Engineer: The surface this nanobody covers on 5-hydroxyisourate hydrolase is a patch of strands and adjoining loops, drawn mostly from the two ends of the target's chain.

The target sequence is MSRSHITTHVLDTGTGRPAVGVSARLDRQTPDGWQEVAEGTTDDDGRITSLGPEALEAGTYRIDFETGSYFAAANTETFFPSVSLIFELTDPAQHYHVPLLISPFAYSTYRGS

The starting nanobody is QVQLQESGGGLVQAGGSLRLSCAASGSDGIPLVEDWDRQAPGKQRELVATIDFNGVPAYADSVKGRFTISRDNAKNTVYLQMNSLKPEDTAVYYCNALYLPAEDKYEFYWGQGTQVTVSS

Co-folded model of the target and the binder:
Amino acid sequence: MSRSHITTHVLDTGTGRPAVGVSARLDRQTPDGWQEVAEGTTDDDGRITSLGPEALEAGTYRIDFETGSYFAAANTETFFPSVSLIFELTDPAQHYHVPLLISPFAYSTYRGS
Amino acid sequence: QVQLQESGGGLVQAGGSLRLSCAASGSDGIPLVEDWDRQAPGKQRELVATIDFNGVPAYADSVKGRFTISRDNAKNTVYLQMNSLKPEDTAVYYCNALYLPAEDKYEFYWGQGTQVTVSS
């Protein structure tokens, strides 16, 4: 199974488990604003490996994670209703892994590999 | 195999201070995230403080301004400095850590807990 050019992995550090069922949307920046490229939902290991096409053009992209809905389903209040990550895809020959570590009152991200 | 050991708990009067330590052994590196959680009798465990791999801390509203989380990477030890303690801070305090030894693997470890009792 091939994977999308952009992938992500959401881990719930408050519970020590992958964050399952987190919805995300991938957008590309255009002169007219943001254009939707894809949507996905994290699997049982907290991953989205099919988030758009296998090859994307260079550009500015945004992933919007519906983390508020994730915590609400667990009866957990959170400070963040959602998380948006904006990043540059500068070399189309490289893969881009954009993970997200979440808890009810904090998150962290880094460029993965 | 990573093992986490909490220490520094005890009995303290309201308004007092304690410093909890969580020492990690068997680790080859710095965890991505380390947390302090607490659980009072009959209550659900709650997240108290977190510190990420960049050393950036965050706190629950109930302890903000009174508690400070920090990490000493050379000693593989995370601390929770607890000041201005209140009876409602009475709980068992647990440390935990998330490691990512490989891109498709994660490991999450919990300590055994240390009791903190705050008397009025």
């Amino acid at each position: 199974m091939s994977r999308s050019h952009i992938t992500t992995h959401v881990l719930d550090t408050g519970t020590g488990r992958p964050a399952v069922g987190v919805s995300a949307r991938l957008d590309r920046q255009t002169p007219d604003g943001w254009q939707e490229v894809a949507e996905g939902t994290t699997d049982d290991d907290g991953r989205i490996t099919s988030l758009g096409p296998e090859a994307l053009e260079a550009g500015t992209y945004r992933i919007d994670f519906e983390t508020g809905s994730y915590f609400a389903a667990a009866n957990t209040e959170t400070f963040f209703p959602s998380v948006s990550l904006i990043f540059e895809l500068t070399d189309p020959a490289q893969h881009y892994h954009v993970p997200l570590l979440i808890s009810p009152f904090a998150y962290s991200t880094y460029r993965g590999s | 195999q990573v093992q986490l050991q909490e220490s520094g708990g005890g009995l303290v009067q309201a308004g007092g201070s304690l410093r909890l330590s969580c020492a990690a052994s068997g680790s080859d590196g710095i965890p991505l995230v380390e947390d302090w959680d607490r659980q009072a009798p009959g209550k659900q465990r709650e997240l108290v403080a977190t510190i990420d791999f960049n050393g950036v801390p965050a706190y629950a509203d109930s302890v903000k301004g009174r508690f400070t989380i920090s990490r000493d990477n050379a000693k593989n030890t995370v601390y929770l400095q607890m000041n201005s303690l209140k009876p409602e801070d009475t709980a068992v305090y647990y440390c935990n850590a998330l490691y990512l030894p490989a891109e498709d693997k994660y490991e999450f470890y919990w300590g055994q807990g240390t009791q903190v009792t705050v008397s009025s």

Analyst: Every structure and binding outcome here is a computer prediction, not a measurement. Numbering runs sequentially along each chain rather than by an antibody scheme. Mutations are always in the binder, and each design is compared with the parent, the best so far.

Engineer: Take Y59→H in CDR2, where the tyrosine only grazes the target's F105.

Analyst: Predicted affinity is higher, and this becomes the parent. The histidine grazes F105 too, so the contacts don't explain the gain.

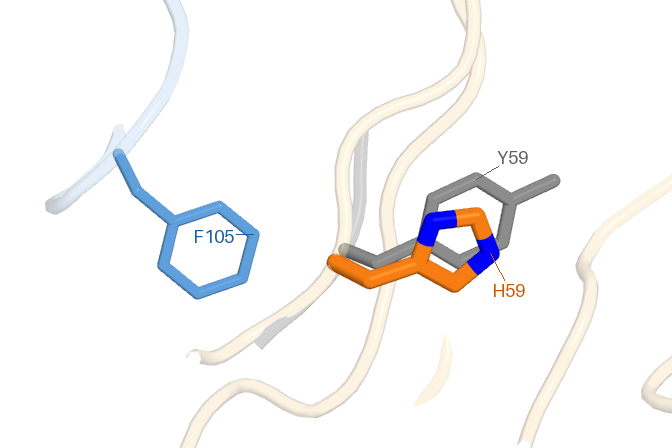
Y59→H near the target's F105, with the old side chain gray, the new one orange and target residues blue. In every panel, a dashed line is a polar contact in that particular model; the text goes by what most predictions agree on, which may be fewer bonds.

Engineer: What about F53→Y with Y106→V? F53 in CDR2 rests on the target's Y110, and Y106 in CDR3 covers its H9, L11 and P18.

Analyst: Computed binding goes down sharply, and no reliable pose emerges. Valine probably cannot span the surface that tyrosine covers, though the added hydroxyl at 53 may also matter.

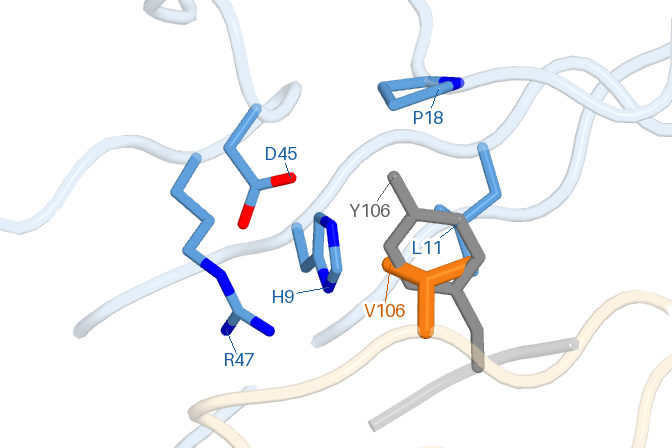
Y106→V with the target's H9, L11, P18 and R47.

Engineer: Suppose H59→Y restores the tyrosine, alongside E103→D in CDR3. H59 brushes the target's F105, and E103 its S113.

Analyst: Predicted binding is reduced, and the pose is uncertain. Undoing the earlier gain could account for that, but the shorter acid is not tested separately here.

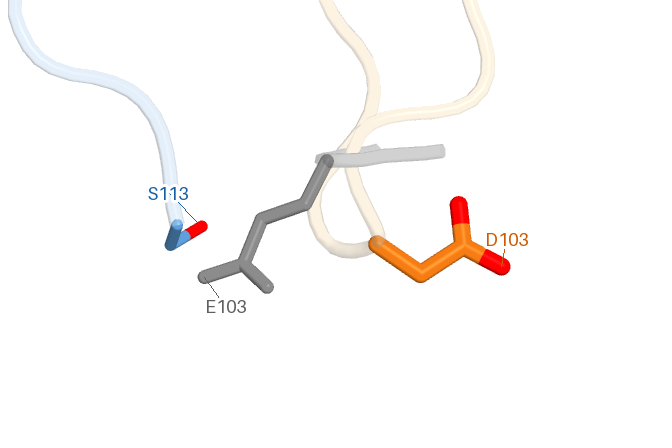
E103→D beside the target's S113.

Engineer: And V33→L with T50→A? V33 in CDR1 sits against the target's T13, while T50 in CDR2 skims its S103, F105 and A106.

Analyst: The pair is expected to reduce affinity greatly, with no dependable placement of the binder. Leucine may crowd T13, or alanine may leave a gap.

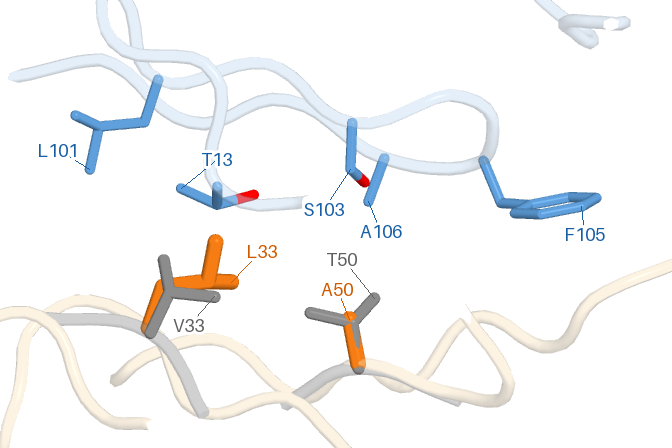
V33→L and T50→A with the target's T13, L101, S103, F105 and A106.

Engineer: In CDR3, consider D104→G and F108→D. D104 has a backbone hydrogen bond with the target's R47, and F108 lies across its T13, G16 and R17.

Analyst: Predicted affinity is far lower, and the binder finds no convincing pose. Burying a charge where a ring lay is usually costly, and glycine could loosen the loop as well.

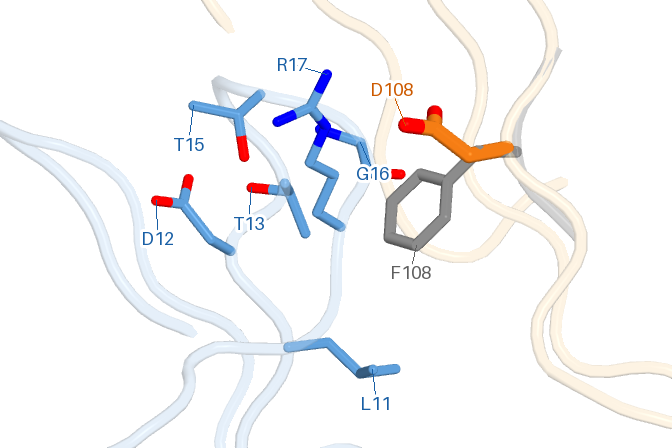
F108→D laid onto the parent's pose, near the target's L11, T13, G16 and R17.

Engineer: How does F108→M do alone, replacing that ring over the target's T13, G16 and R17?

Analyst: It is predicted to diminish binding. Methionine keeps only the G16 contact. Being hydrophobic seems insufficient here, perhaps because a flat ring lies better over the backbone that glycine exposes.

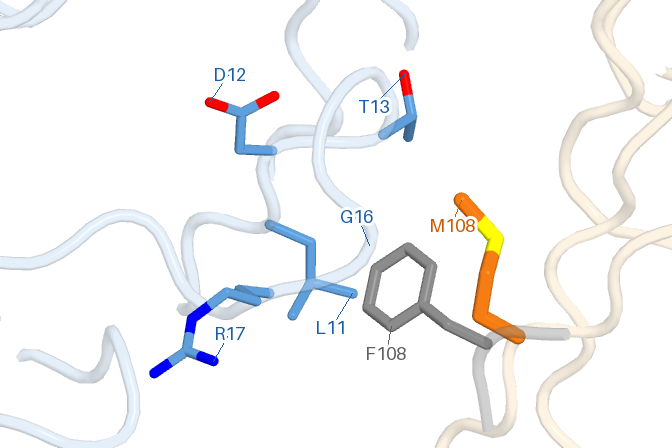
F108→M with the target's T13, G16 and R17.

Engineer: What of V33→A and F53→L, which meet the target's T13 and Y110 respectively?

Analyst: Computed binding goes down. Alanine still reaches T13, but leucine has no lasting contact, and the binder's neighboring D52 loses its hydrogen bond to the target's S108. The ring may help seat CDR2, though the smaller residue at 33 could share the blame.

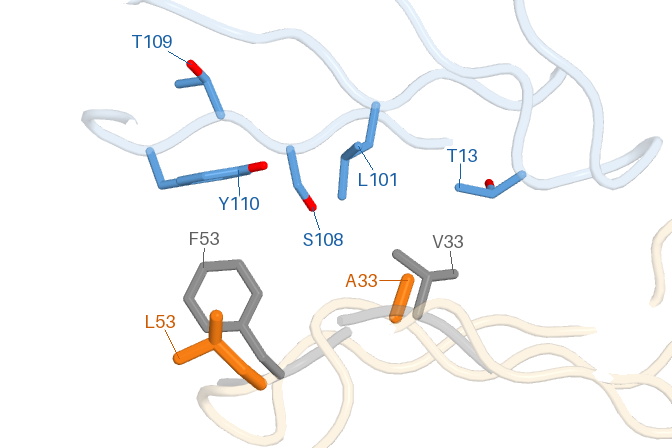
V33→A and F53→L with the target's T13, L101, S108 and Y110.

Engineer: Then P57→T in CDR2 and P101→I in CDR3. Neither proline stays in touch with the target.

Analyst: Together they are predicted to boost binding, and both carry forward. The new residues make no steady contact either, but CDR3 shifts its grip. The binder's L98 gains the target's T13, while its D104 and Y106 form hydrogen bonds to the target's H97 and Y110. Its L100 leaves Y110, and Y106 leaves P18. Removing a proline's backbone constraint may let the loop settle, but neither mutation can be credited alone.

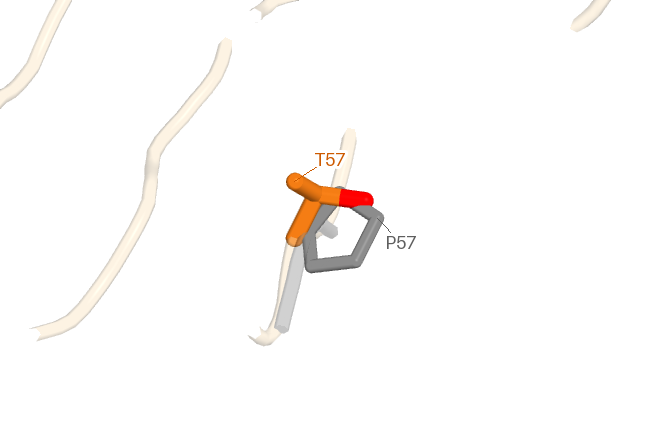
P57→T, with no target residue close enough to draw.

Engineer: What happens with A58→W in CDR2, where alanine sits against the target's F105?

Analyst: Predicted binding is greatly reduced. Tryptophan still meets F105, but the binder's A60 loses that ring and its L98 loses the target's T13. New contacts from the binder's D104 and Y106 to the target's H97 don't compensate. The bulk probably displaces the binder.

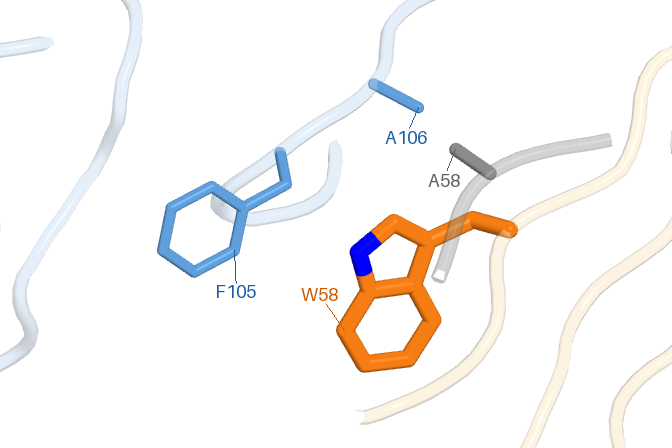
A58→W beside the target's F105 and A106.

Engineer: Consider F53→L with L98→R. F53 leans on the target's Y110, and L98 in CDR3 nestles among its L11, T13 and L101.

Analyst: Computed binding falls steeply, with no trustworthy pose. F53→L also appears in an earlier, milder loss, so a charge among those leucines is a plausible extra cost.

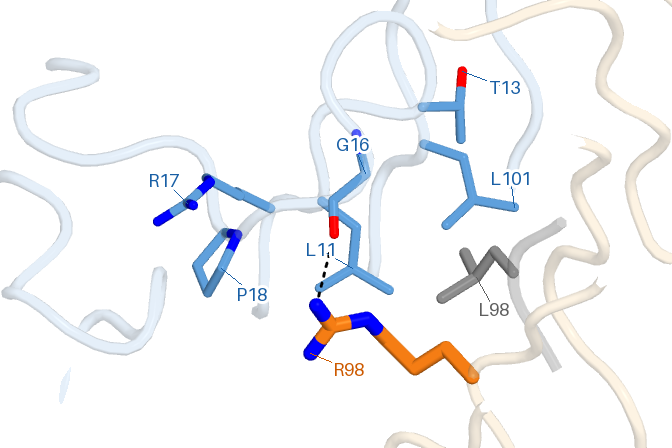
L98→R with the target's L11, T13 and L101.

Engineer: And L32→Y in CDR1? The leucine touches the target's L101 and Y110.

Analyst: That is expected to reduce affinity substantially. Tyrosine keeps both partners and the binder's L100 regains Y110, but V33 loses the target's L101, D52 its bond to S108, and F53 its hold on Y110. The larger ring seems to push its neighbors off.

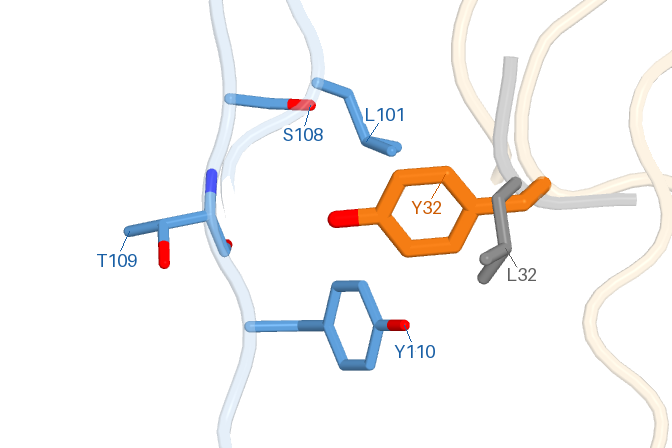
L32→Y with the target's L101, S108 and Y110.

Engineer: What about N96→T and D104→T in CDR3? N96 grazes the target's T13. D104 has a salt bridge and a backbone hydrogen bond with its R47, and a hydrogen bond to its H97.

Analyst: Predicted affinity is lower. T104 keeps the backbone bond and rests against H97, but the salt bridge and the bond to H97 disappear. T96 has no steady contact, and the binder's W110 leaves the target's T15. The missing charge is a likely contributor.

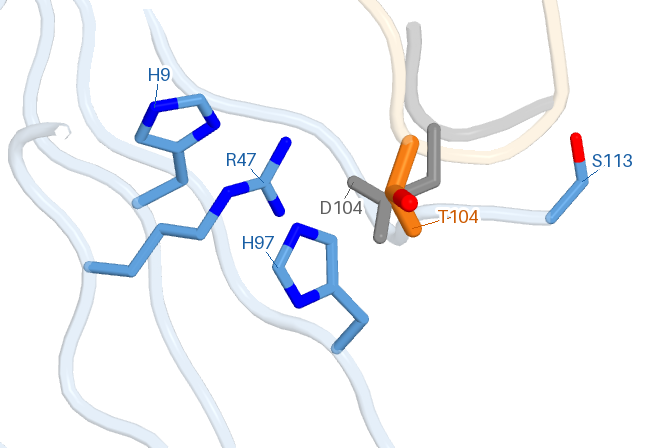
D104→T with the target's R47 and H97.

Engineer: Take E103→D by itself, where the glutamate lies against the target's S113.

Analyst: Predicted binding is essentially unchanged, and the parent stays. Aspartate still meets S113, although the binder's W110 loses the target's T15. Either acid seems to fit, which points toward H59→Y in the earlier pairing, albeit on a different parent.

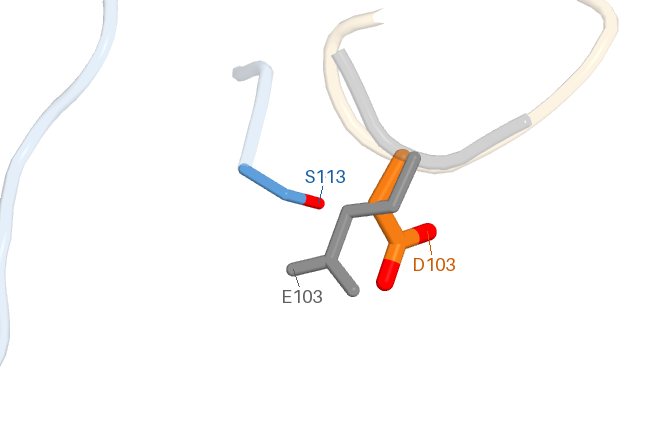
E103→D next to the target's S113.

Engineer: And V33→A with E103→S? The valine now touches the target's T13 and L101, and the glutamate its S113.

Analyst: This combination is predicted to diminish binding. Alanine keeps T13 but loses L101, and serine hardly reaches S113. Both shorter side chains cover less surface, so either could be responsible.

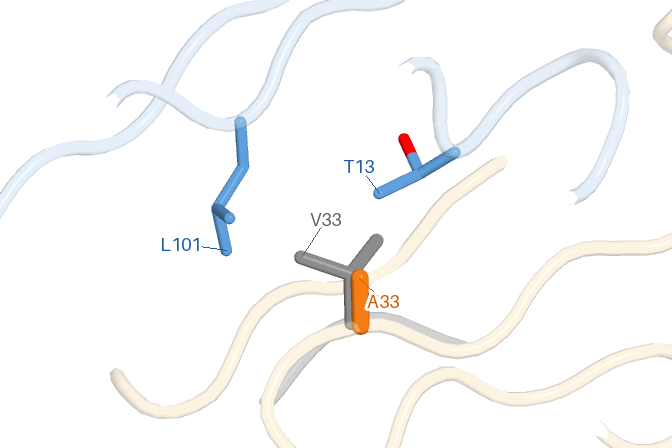
V33→A with the target's T13 and L101.

Engineer: How about D52→E and F53→M in CDR2? D52 hydrogen-bonds to the target's S108, and F53 presses on its Y110.

Analyst: Predicted affinity is much lower, and no pose is well defined. A longer acid may overshoot the serine, while methionine gives up the contact between aromatic rings.

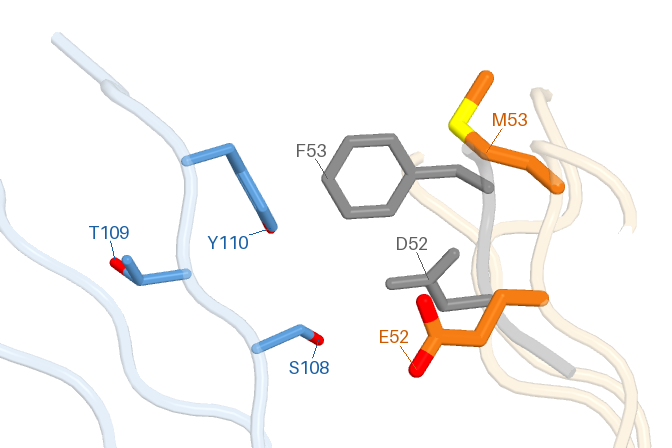
D52→E and F53→M with the target's S108, T109 and Y110.

Engineer: Consider D35→P in CDR1 with N96→Y. Both old residues skim the target's T13, and D35 also its G14.

Analyst: Computed binding goes down heavily. Tyrosine hydrogen-bonds to the backbone of the target's T13 and G14 and lies against T13 and G16, yet the binder's L98 loses T13. Proline only brushes T13 and may distort its own strand, so added contacts are no guarantee.

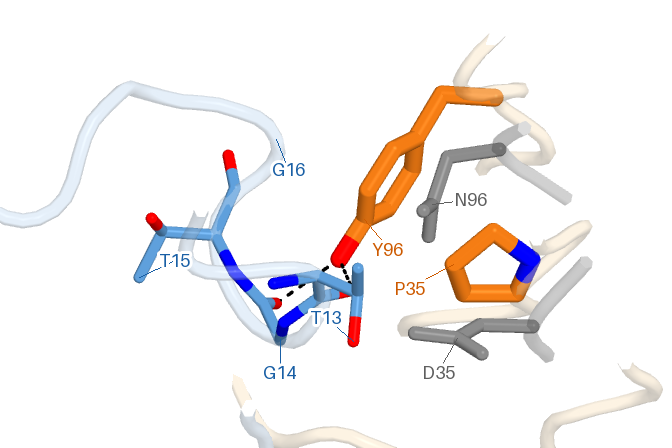
N96→Y and D35→P with the target's T13, G14 and G16.

Engineer: What of N54→K in CDR2 and K105→E in CDR3? Neither old residue has a lasting target contact.

Analyst: They are expected to enhance affinity, and both join the parent. K54 just reaches the target's T109, E105 makes no steady contact, and the binder's D104 now also packs against the target's H97. The redistributed charge might help, but these contacts explain little.

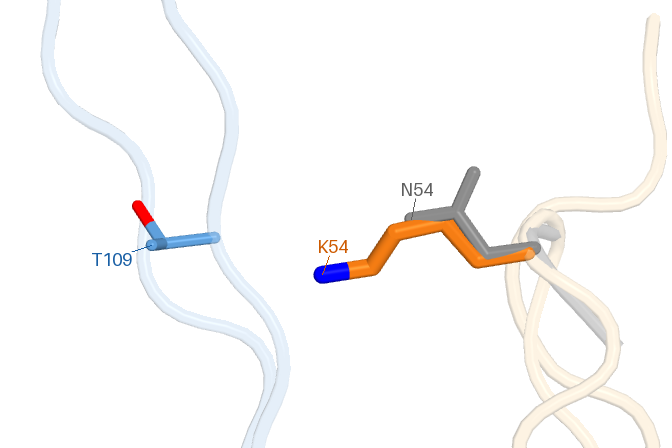
N54→K near the target's T109.

Engineer: And D52→V with L98→F? D52 rests on and hydrogen-bonds to the target's S108, and L98 fits among its L11, T13 and L101.

Analyst: Predicted binding is sharply reduced, without a credible pose. Valine's side chain cannot make that hydrogen bond, and phenylalanine may be too bulky for the leucine's place.

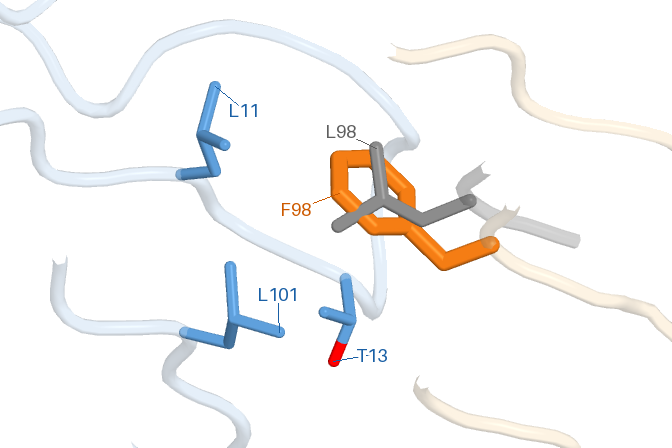
L98→F with the target's L11, T13 and L101.

Engineer: Which design comes out best overall?

Analyst: The one carrying N54→K, P57→T, Y59→H, P101→I and K105→E. Its predicted affinity is far higher than the start's, with moderate confidence in the modelled interface.

Its sequence is QVQLQESGGGLVQAGGSLRLSCAASGSDGIPLVEDWDRQAPGKQRELVATIDFKGVTAHADSVKGRFTISRDNAKNTVYLQMNSLKPEDTAVYYCNALYLIAEDEYEFYWGQGTQVTVSS

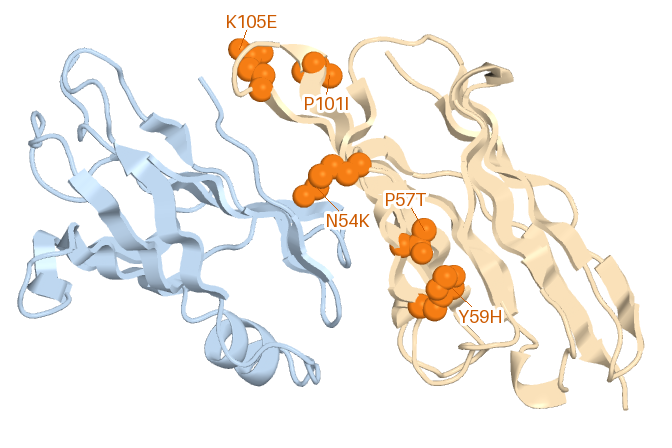
The final complex, with the target pale blue, the binder pale orange and side chains that differ from the start as orange spheres.

Engineer: So what does this target want from a binder?

Analyst: The predictions favor moderately sized aliphatic side chains, the binder's L32, V33 and L98, over the target's L11, T13, L101 and Y110. They favor rings around them: the binder's F53 on the target's Y110, Y106 on its H9, L11 and Y110, and F108 across its T13, G16 and R17. The target's F105 suits a small residue at binder position 58, flanked by the binder's L47 and A60.

For polar contacts, they favor the binder's D52 facing the target's S108, D104 near its R47 and H97, and either acid at 103 beside its S113. The preferences at 32, 58 and 108 rest on single mutations, while most others are inferred from pairs.

They disfavor extra bulk at 32 or 58, loss of the rings, and charges in the hydrophobic contacts. The predicted gains all come from positions that touch the target lightly or not at all, so the favored approach is to keep the central contacts and vary the residues around them.